Designing an antibody Fv against a Bacteroidaceae relaxase/mobilization nuclease domain-containing protein

Target sequence: MIATILPGSSNFHAVGYNEHKVSKGVARLIEIQNFGSLGTFHKPTPSELVGYLQKYSSQNSRIRKPQFHVAISCKGHDMSEEELLDFAHQYLKEMGYGESGQPLLVYSHYDTENTHLHIITSRVAPDWKSHSTLPLLATQDLPTFL

Starting Fv, numbered sequentially along each chain: VH: QVQLQESGAEVMKPGASVKISCKATGYTFTNYFMEWMKQRPGGGLEYIGEIVIIRDKAYYNEKFKGKATFTADTSSNTAYMQLSSLTSEDSAVYYCARDSEDDYYWGQGTTLTVSS VL: DIELTQSPATLSVTPGDSVSLSCRASQSDVLGVHWYQQKSHEPPRLLIKYNENLQSGIPSRFSGSGSGTDFTLSINSVETEDFGMYFCGQRTIDLLTFGGGTKLEIK

Folding the sequences together gives this model.
């Protein structure tokens, strides 16, 4: 099981990247949490998702690239989407993102040999604390075999 | 190294069809979409559309529906664009391109000249 | 469809000048603007992705900024190799669109 932290951004462009794949049938938004009432009555647009993430993240302007974007994949074993999602929640909890109420998006991708997940959330904690850049160093293991 | 190698320049008569190839190397061909662009004399760029290679499914800019057809051959890692019913308006340089989150690569371009 | 308007159409400068190229979107829901350089008889190449992300191998004299509808490519101290065409581009879910381009030429 590999968790790869992808580059941050100020404009949450990872949402657009994932939604482009959703529109072409090779990804699916499987989880949307802590977006208030957004998505209750209709599927949110990419602009609505980005707008919410940016507004939430503005609570701590000291974080210049608040996008936290992680790919979760299984190396050497096939895992179900449910199993990958369970791992993703465990990973987020260990990284300090669990139980904190950050806006969370999880996409399932089908555009490679194996299903993998993309997680998008904010590095801004609800109580103005930062989730720090130290996890980037601990999780910079990229798949070396591509 | 990602490389996109397009087929050579073409000179065609009006009413003909042409098939432009784009051979991909340096990455897993089926893991990415292949995009196609047109650049007319004067420099303007237009997006023609894209093919989702793993699904063998093409999506077209409305302006090019009926003009362009995308296919791919996964055994040769080659994408194709066919242009039909050629007119002088089709004279342009055509590019394939591969998008990813981090980067964007262009083929070298294929010059198409349509003249009587 | 989102239109991208680039200005100026032509910018005449002397090597060493610092310049800014403008790209304006017709709608504020653009999720990111990309900048491409195209030299004569060459394909475009990506300089900046998503407003501000400088691509590997691109000189640090290039930078990007902007949000909403207004986006800028800046070149600090133009070098002779920088002359050519510059395009902005953006993707909505269904469509990739480009600006008309700015020609950077020697004065």
């Amino acid at each position: 099981m590999i968790a790869t932290i992808l580059p941050g951004s100020s404009n949450f462009h990872a949402v657009g990247y994932n939604e482009h794949k959703v529109s072409k049938g090779v990804a699916r938004l499987i989880e949307i949490q802590n977006f208030g009432s957004l998505g209750t009555f209709h599927k949110p647009t990419p602009s609505e998702l980005v707008g919410y993430l940016q507004k939430y993240s503005s609570q701590n302007s000291r974080i210049r690239k608040p996008q936290f974007h992680v790919a979760i994949s299984c190396k050497g074993h096939d895992m179900s989407e449910e199993e990958l999602l369970d791992f993703a929640h465990q990973y987020l909890k260990e990284m300090g993102y669990g139980e904190s109420g950050q806006p969370l998006l999880v996409y399932s991708h089908y555009d490679t040999e194996n299903t993998h997940l993309h997680i998008i959330t904010s590095r801004v904690a609800p109580d103005w604390k930062s989730h720090s850049t130290l996890p980037l160093l601990a999780t910079q293991d990229l798949p070396t075999f591509l | 190294q990602v490389q996109l190698q397009e087929s050579g320049a073409e000179v065609m008569k009006p009413g003909a069809s042409v098939k432009i190839s784009c051979k991909a190397t340096g990455y897993t061909f089926t893991n990415y979409f292949m995009e196609w662009m047109k650049q007319r004399p004067g420099g303007g760029l237009e997006y023609i559309g894209e093919i989702v290679i793993i699904r063998d499914k093409a999506y077209y800019n409305e302006k090019f529906k009926g003009k362009a057809t995308f296919t791919a051959d996964t055994s040769s890692n080659t994408a194709y664009m066919q242009l039909s019913s050629l007119t002088s308006e089709d004279s342009a340089v055509y590019y394939c391109a591969r998008d990813s989150e981090d980067d964007y690569y262009w083929g070298q371009g294929t010059t198409l000249t349509v003249s009587s | 469809d989102i239109e991208l308007t680039q200005s100026p159409a032509t910018l005449s400068v002397t090597p060493g000048d610092s310049v800014s190229l403008s790209c304006r979107a017709s709608q504020s829901d653009v999720l990111g603007v990309h900048w491409y350089q195209q030299k004569s008889h060459e394909p475009p190449r990506l300089l900046i992705k998503y407003n501000e992300n400088l691509q590997s191998g691109i000189p640090s004299r290039f930078s990007g900024s902007g949000s909403g509808t207004d986006f800028t490519l800046s070149i600090n101290s133009v070098e002779t190799e920088d002359f050519g065409m510059y395009f902005c581009g953006q993707r909505t879910i269904d469509l990739l669109t480009f600006g008309g381009g700015t020609k950077l030429e020697i004065k």

Every structure and binding outcome here was computed, and none was measured.

1. The first round tried VL N51S in CDR-L2, where the asparagine only grazed target N11. What the edit did to predicted binding was leave it about as it was. Serine also just brushed N11, suggesting a peripheral position. The starting design remained the template.

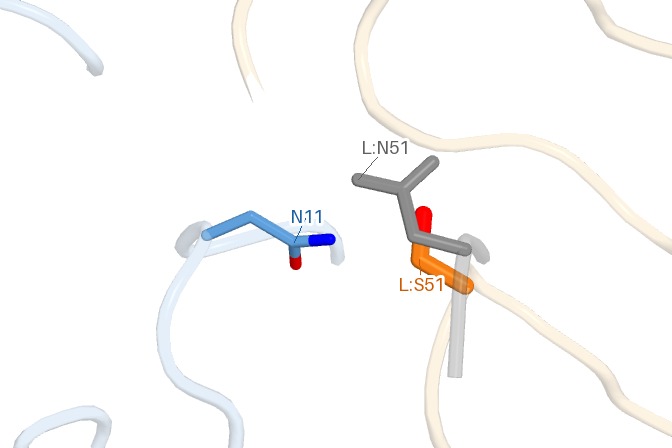
VL N51S near target N11, with the old side chain gray, the new one orange and target residues blue. The close-ups each come from a single predicted structure, whose polar contacts are dashed; the discussion ignores those that don't recur across predictions.

2. VH E50Q/Y59W changed CDR-H2. E50 had hydrogen-bonded to target H20 and formed a salt bridge with target K24, against which Y59 rested. What happened to modelled binding was that it fell sharply. Q50 kept the hydrogen bond and W59 still met K24, but the salt bridge vanished. Losing the charge was a plausible cause, though the pair did not isolate it.

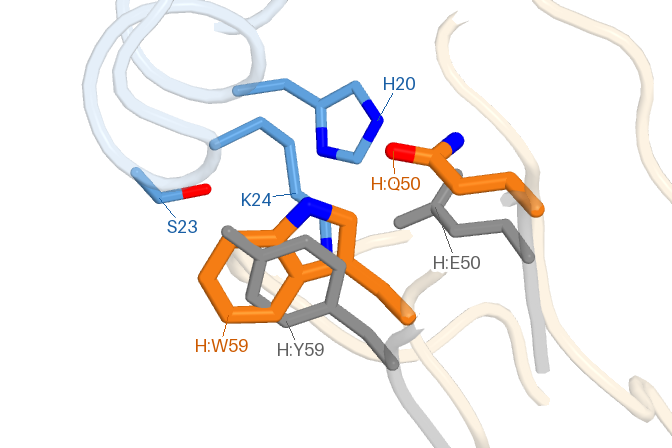
VH E50Q/Y59W with target H20, S23 and K24.

3. VH Y59K/VL L31I replaced the tyrosine on target K24 and a CDR-L1 leucine touching target V50. In silico, affinity declined steeply relative to the template. No reliable complex emerged, leaving no contacts to read. A lysine beside K24 might have been repelled, but either edit could have contributed.

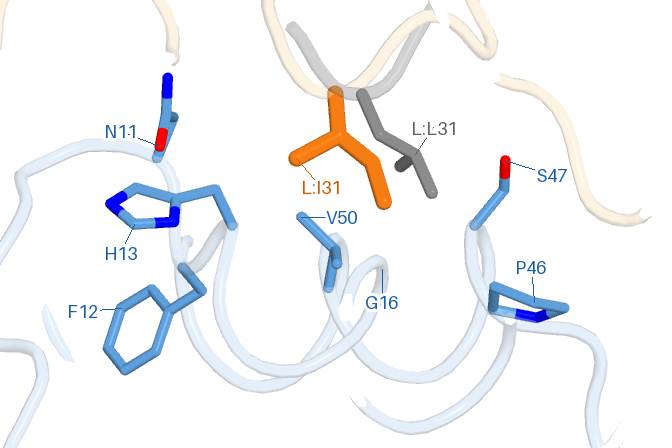
VL L31I with target H13, P46 and V50.

4. VH E50D/Y59Q shortened the acid that bound target H20 and K24 and replaced the ring on K24. Once both were in the sequence, expected affinity was much lower. Again the Fv could not be placed with confidence. Aspartate may have been too short to reach its partners, although Y59Q shared the suspicion.

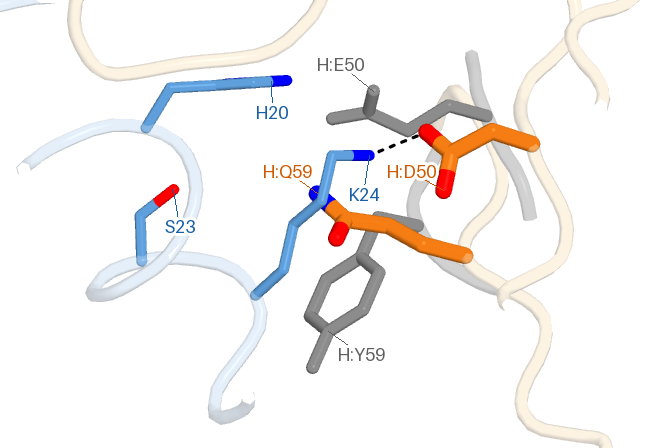
VH E50D/Y59Q with target H20, S23 and K24.

5. VL Y50W enlarged a CDR-L2 ring lying against target H13. It likely left complex formation unaffected. Tryptophan lay against the same histidine, so the extra bulk apparently added little. The template was still the starting design.

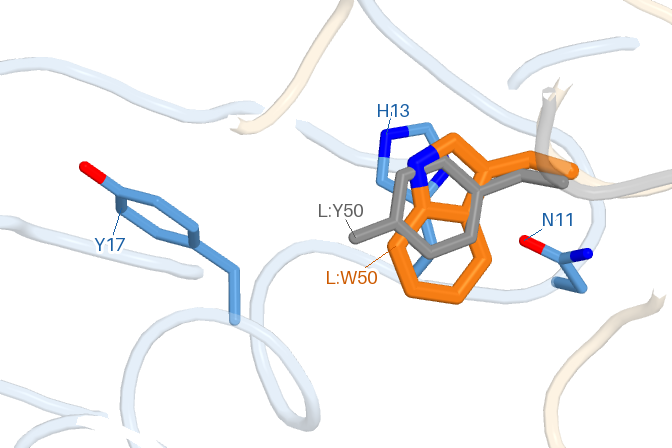
VL Y50W with target N11, H13 and Y17.

6. VH D102Y replaced a CDR-H3 aspartate that scarcely reached target P7. What it did to computed binding was strengthen it. Tyrosine packed against target P7 and H13 and hydrogen-bonded to the P7 backbone. Its ring probably covered surface that a short acid could not, with the hydroxyl well suited to an exposed backbone. This variant became the template.

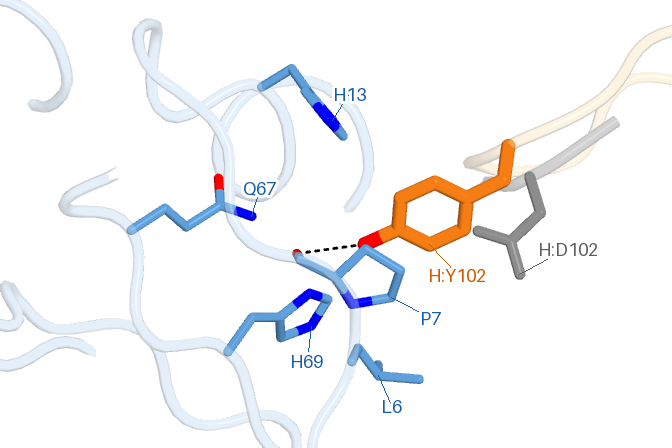
VH D102Y with target L6, P7 and H13.

7. VH F33Y added a hydroxyl to the CDR-H1 ring nestled among target H20, K21, K24 and V26. Predicted binding went down. Tyrosine gave up those contacts to touch and hydrogen-bond with target D111. The new bond apparently did not repay the lost packing, and F33 stayed.

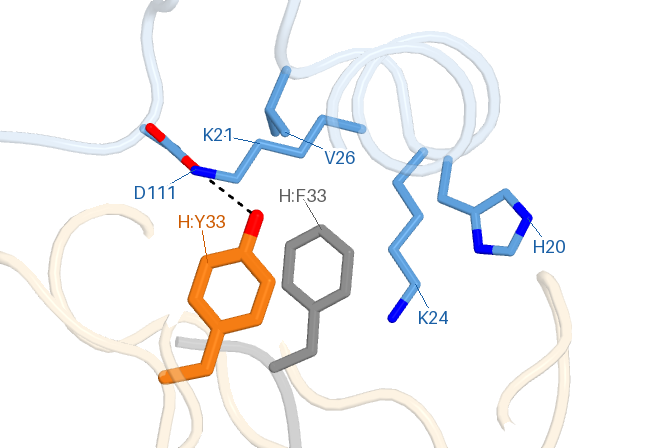
VH F33Y with target H20, K21, K24, V26 and D111.

8. VH F33Y/VL R91G combined that edit with removal of a CDR-L3 side chain resting on target H20. In silico, affinity declined relative to the template. Y33 again went to D111, G91 hardly met H20, and VH E50 lost its hydrogen bond to H20. Since F33Y alone had scored lower too, glycine's share was unclear.

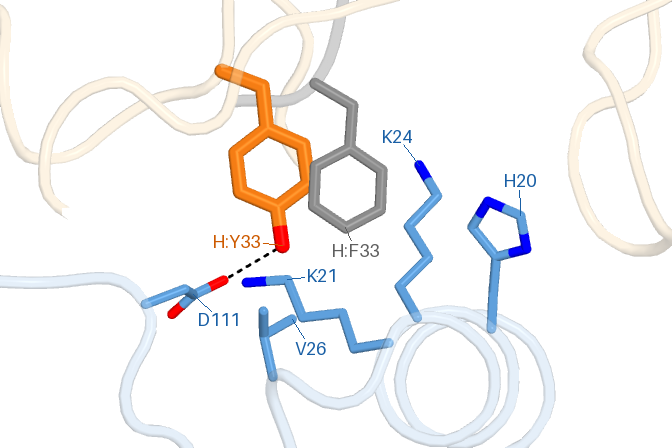
VH F33Y with target H20, K24, V26 and D111.

9. VH Y59Q/VL R91H altered residues lying against target K24 and H20, respectively. With both in the sequence, expected affinity was lower. Q59 hydrogen-bonded to K24, but H91 made no lasting contact. VH F33 and E50 lost their hold on H20, and VH V52 left K24. This wider loosening may explain the decline, which could not be assigned to either edit.

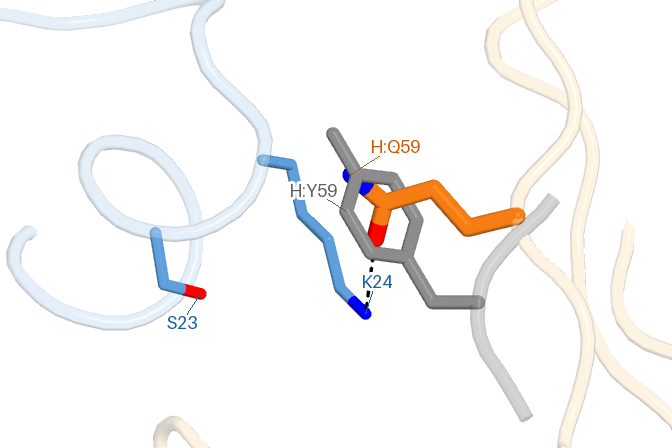
VH Y59Q with target S23 and K24.

10. VL R91L changed only the arginine on target H20. It likely left complex formation unaffected. Leucine had no stable contact with the target, while small gains and losses appeared elsewhere. The arginine's own contact therefore seemed dispensable. The D102Y template stood.

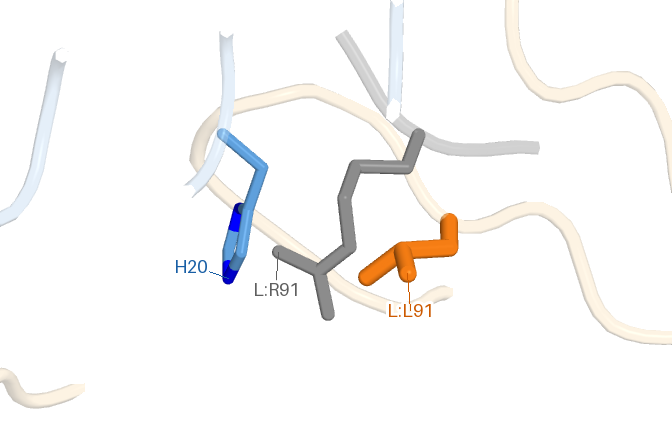
VL R91L with target H20.

11. VH Y59E/VL Y50S replaced two tyrosines, the first on target K24, the second on target H13 with a backbone hydrogen bond to target N11. What the pair did to modelled binding was leave it roughly level. E59 formed a salt bridge with K24, and S50 hydrogen-bonded to N11 and H13. Polar bonds perhaps offset the smaller side chains. Neither edit was kept.

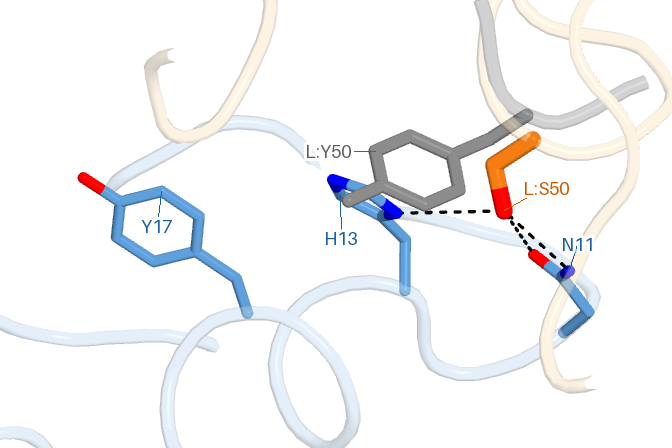
VL Y50S with target N11, H13 and Y17.

12. VL L31I returned alone, on a template where the leucine touched target P46. Predicted binding went up. Isoleucine packed against target H13 and V50, and new hydrogen bonds joined VL E52, N53 and D94 to target S10, H13 and S23, respectively. Its branched shape may have seated the light chain better. This pointed to Y59K as the problem in round 3, although the templates differed. L31I was carried forward.

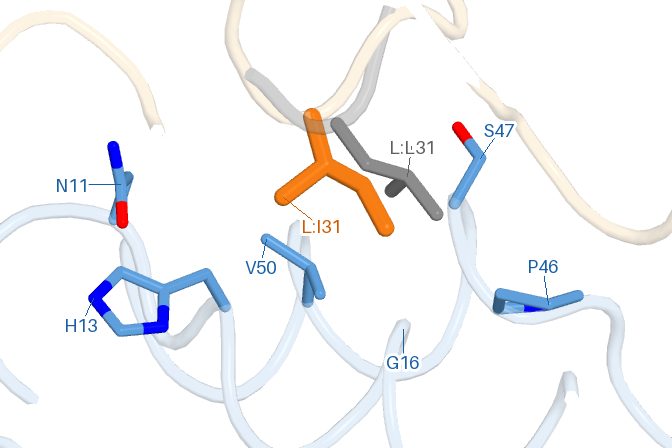
VL L31I with target H13, P46 and V50.

13. VH N31H/VL N53F replaced a CDR-H1 asparagine touching target T112 and a CDR-L2 asparagine hydrogen-bonded to target H13. In silico, affinity improved over the template. VH H31 kept T112 and added packing and a hydrogen bond with target E113. VL F53 traded its bond for packing against target S9 and H13. Both rings plausibly covered more surface, but their shares were unknown. Both joined the template.

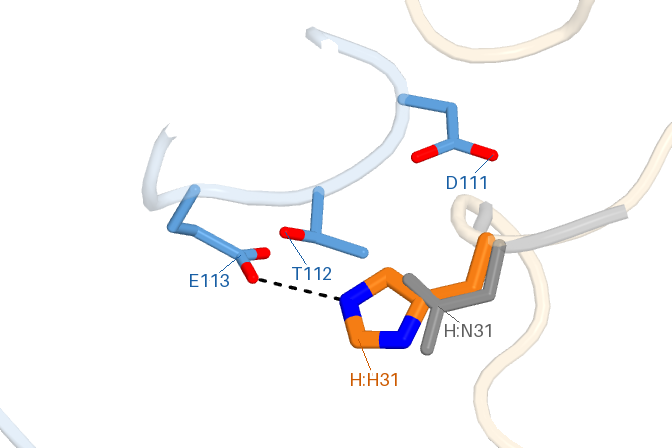
VH N31H with target D111, T112 and E113.

14. VH S100V/VL Y50I changed a CDR-H3 serine just within reach of target Y17 and the tyrosine contacting target N11 and H13. Once both were present, expected affinity was far lower. The complex was too uncertain for contacts to explain why. Either branched side chain might have crowded its surroundings, and neither was kept.

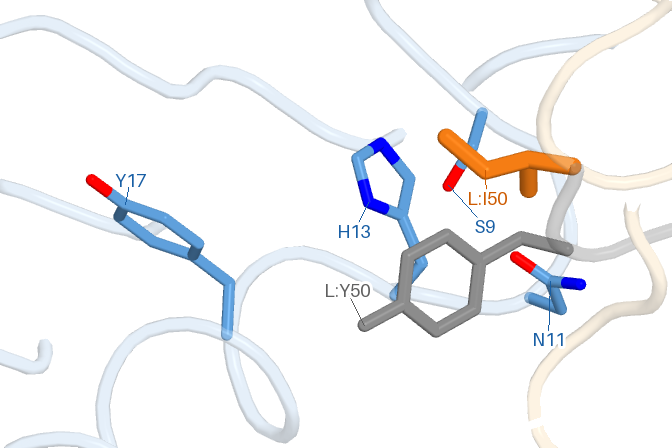
VL Y50I with target N11, H13 and Y17.

15. VH Y59W enlarged the ring on target K24, this time alone. It likely left complex formation unaffected. Tryptophan preserved the packing, and VH R55 gained a hydrogen bond to the backbone of target Y110. This tolerance implicated E50Q in round 2, albeit on an earlier template. Y59 was retained.

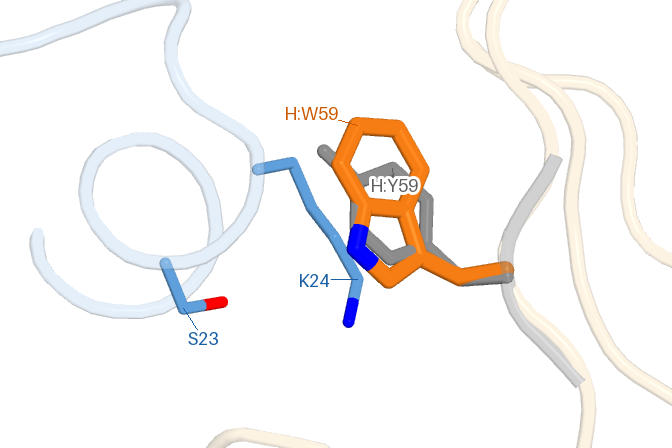
VH Y59W with target S23 and K24.

The best design, from round 13, carried VH N31H/D102Y and VL L31I/N53F. It was predicted to bind far better than the start, with a confidently modelled interface.

Final sequence: VH: QVQLQESGAEVMKPGASVKISCKATGYTFTHYFMEWMKQRPGGGLEYIGEIVIIRDKAYYNEKFKGKATFTADTSSNTAYMQLSSLTSEDSAVYYCARDSEYDYYWGQGTTLTVSS VL: DIELTQSPATLSVTPGDSVSLSCRASQSDVIGVHWYQQKSHEPPRLLIKYNEFLQSGIPSRFSGSGSGTDFTLSINSVETEDFGMYFCGQRTIDLLTFGGGTKLEIK

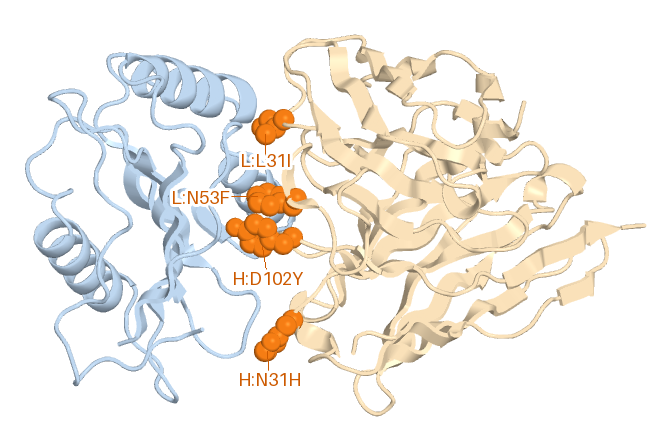
The final complex, with the target pale blue, the binder pale orange and side chains that differ from the start as orange spheres.

The predictions favored two main areas of contact. Around target H20 and K24, they favored phenylalanine at VH 33 for packing and glutamate at VH 50 for a hydrogen bond and salt bridge. Around target H13, they favored tyrosine at VH 102, reaching target P7, and isoleucine at VL 31, reaching target P46 and V50. As a pair, phenylalanine at VL 53 and histidine at VH 31 extended coverage to target S9 and E113.

There was modelled tolerance for serine at VL 51, leucine at VL 91 and tryptophan at VL 50 or VH 59. The predictions argued against tyrosine at VH 33. On evidence from paired edits only, they also discouraged neutralizing or shortening VH E50, placing lysine at VH 59 beside target K24, and combining VH S100V with VL Y50I.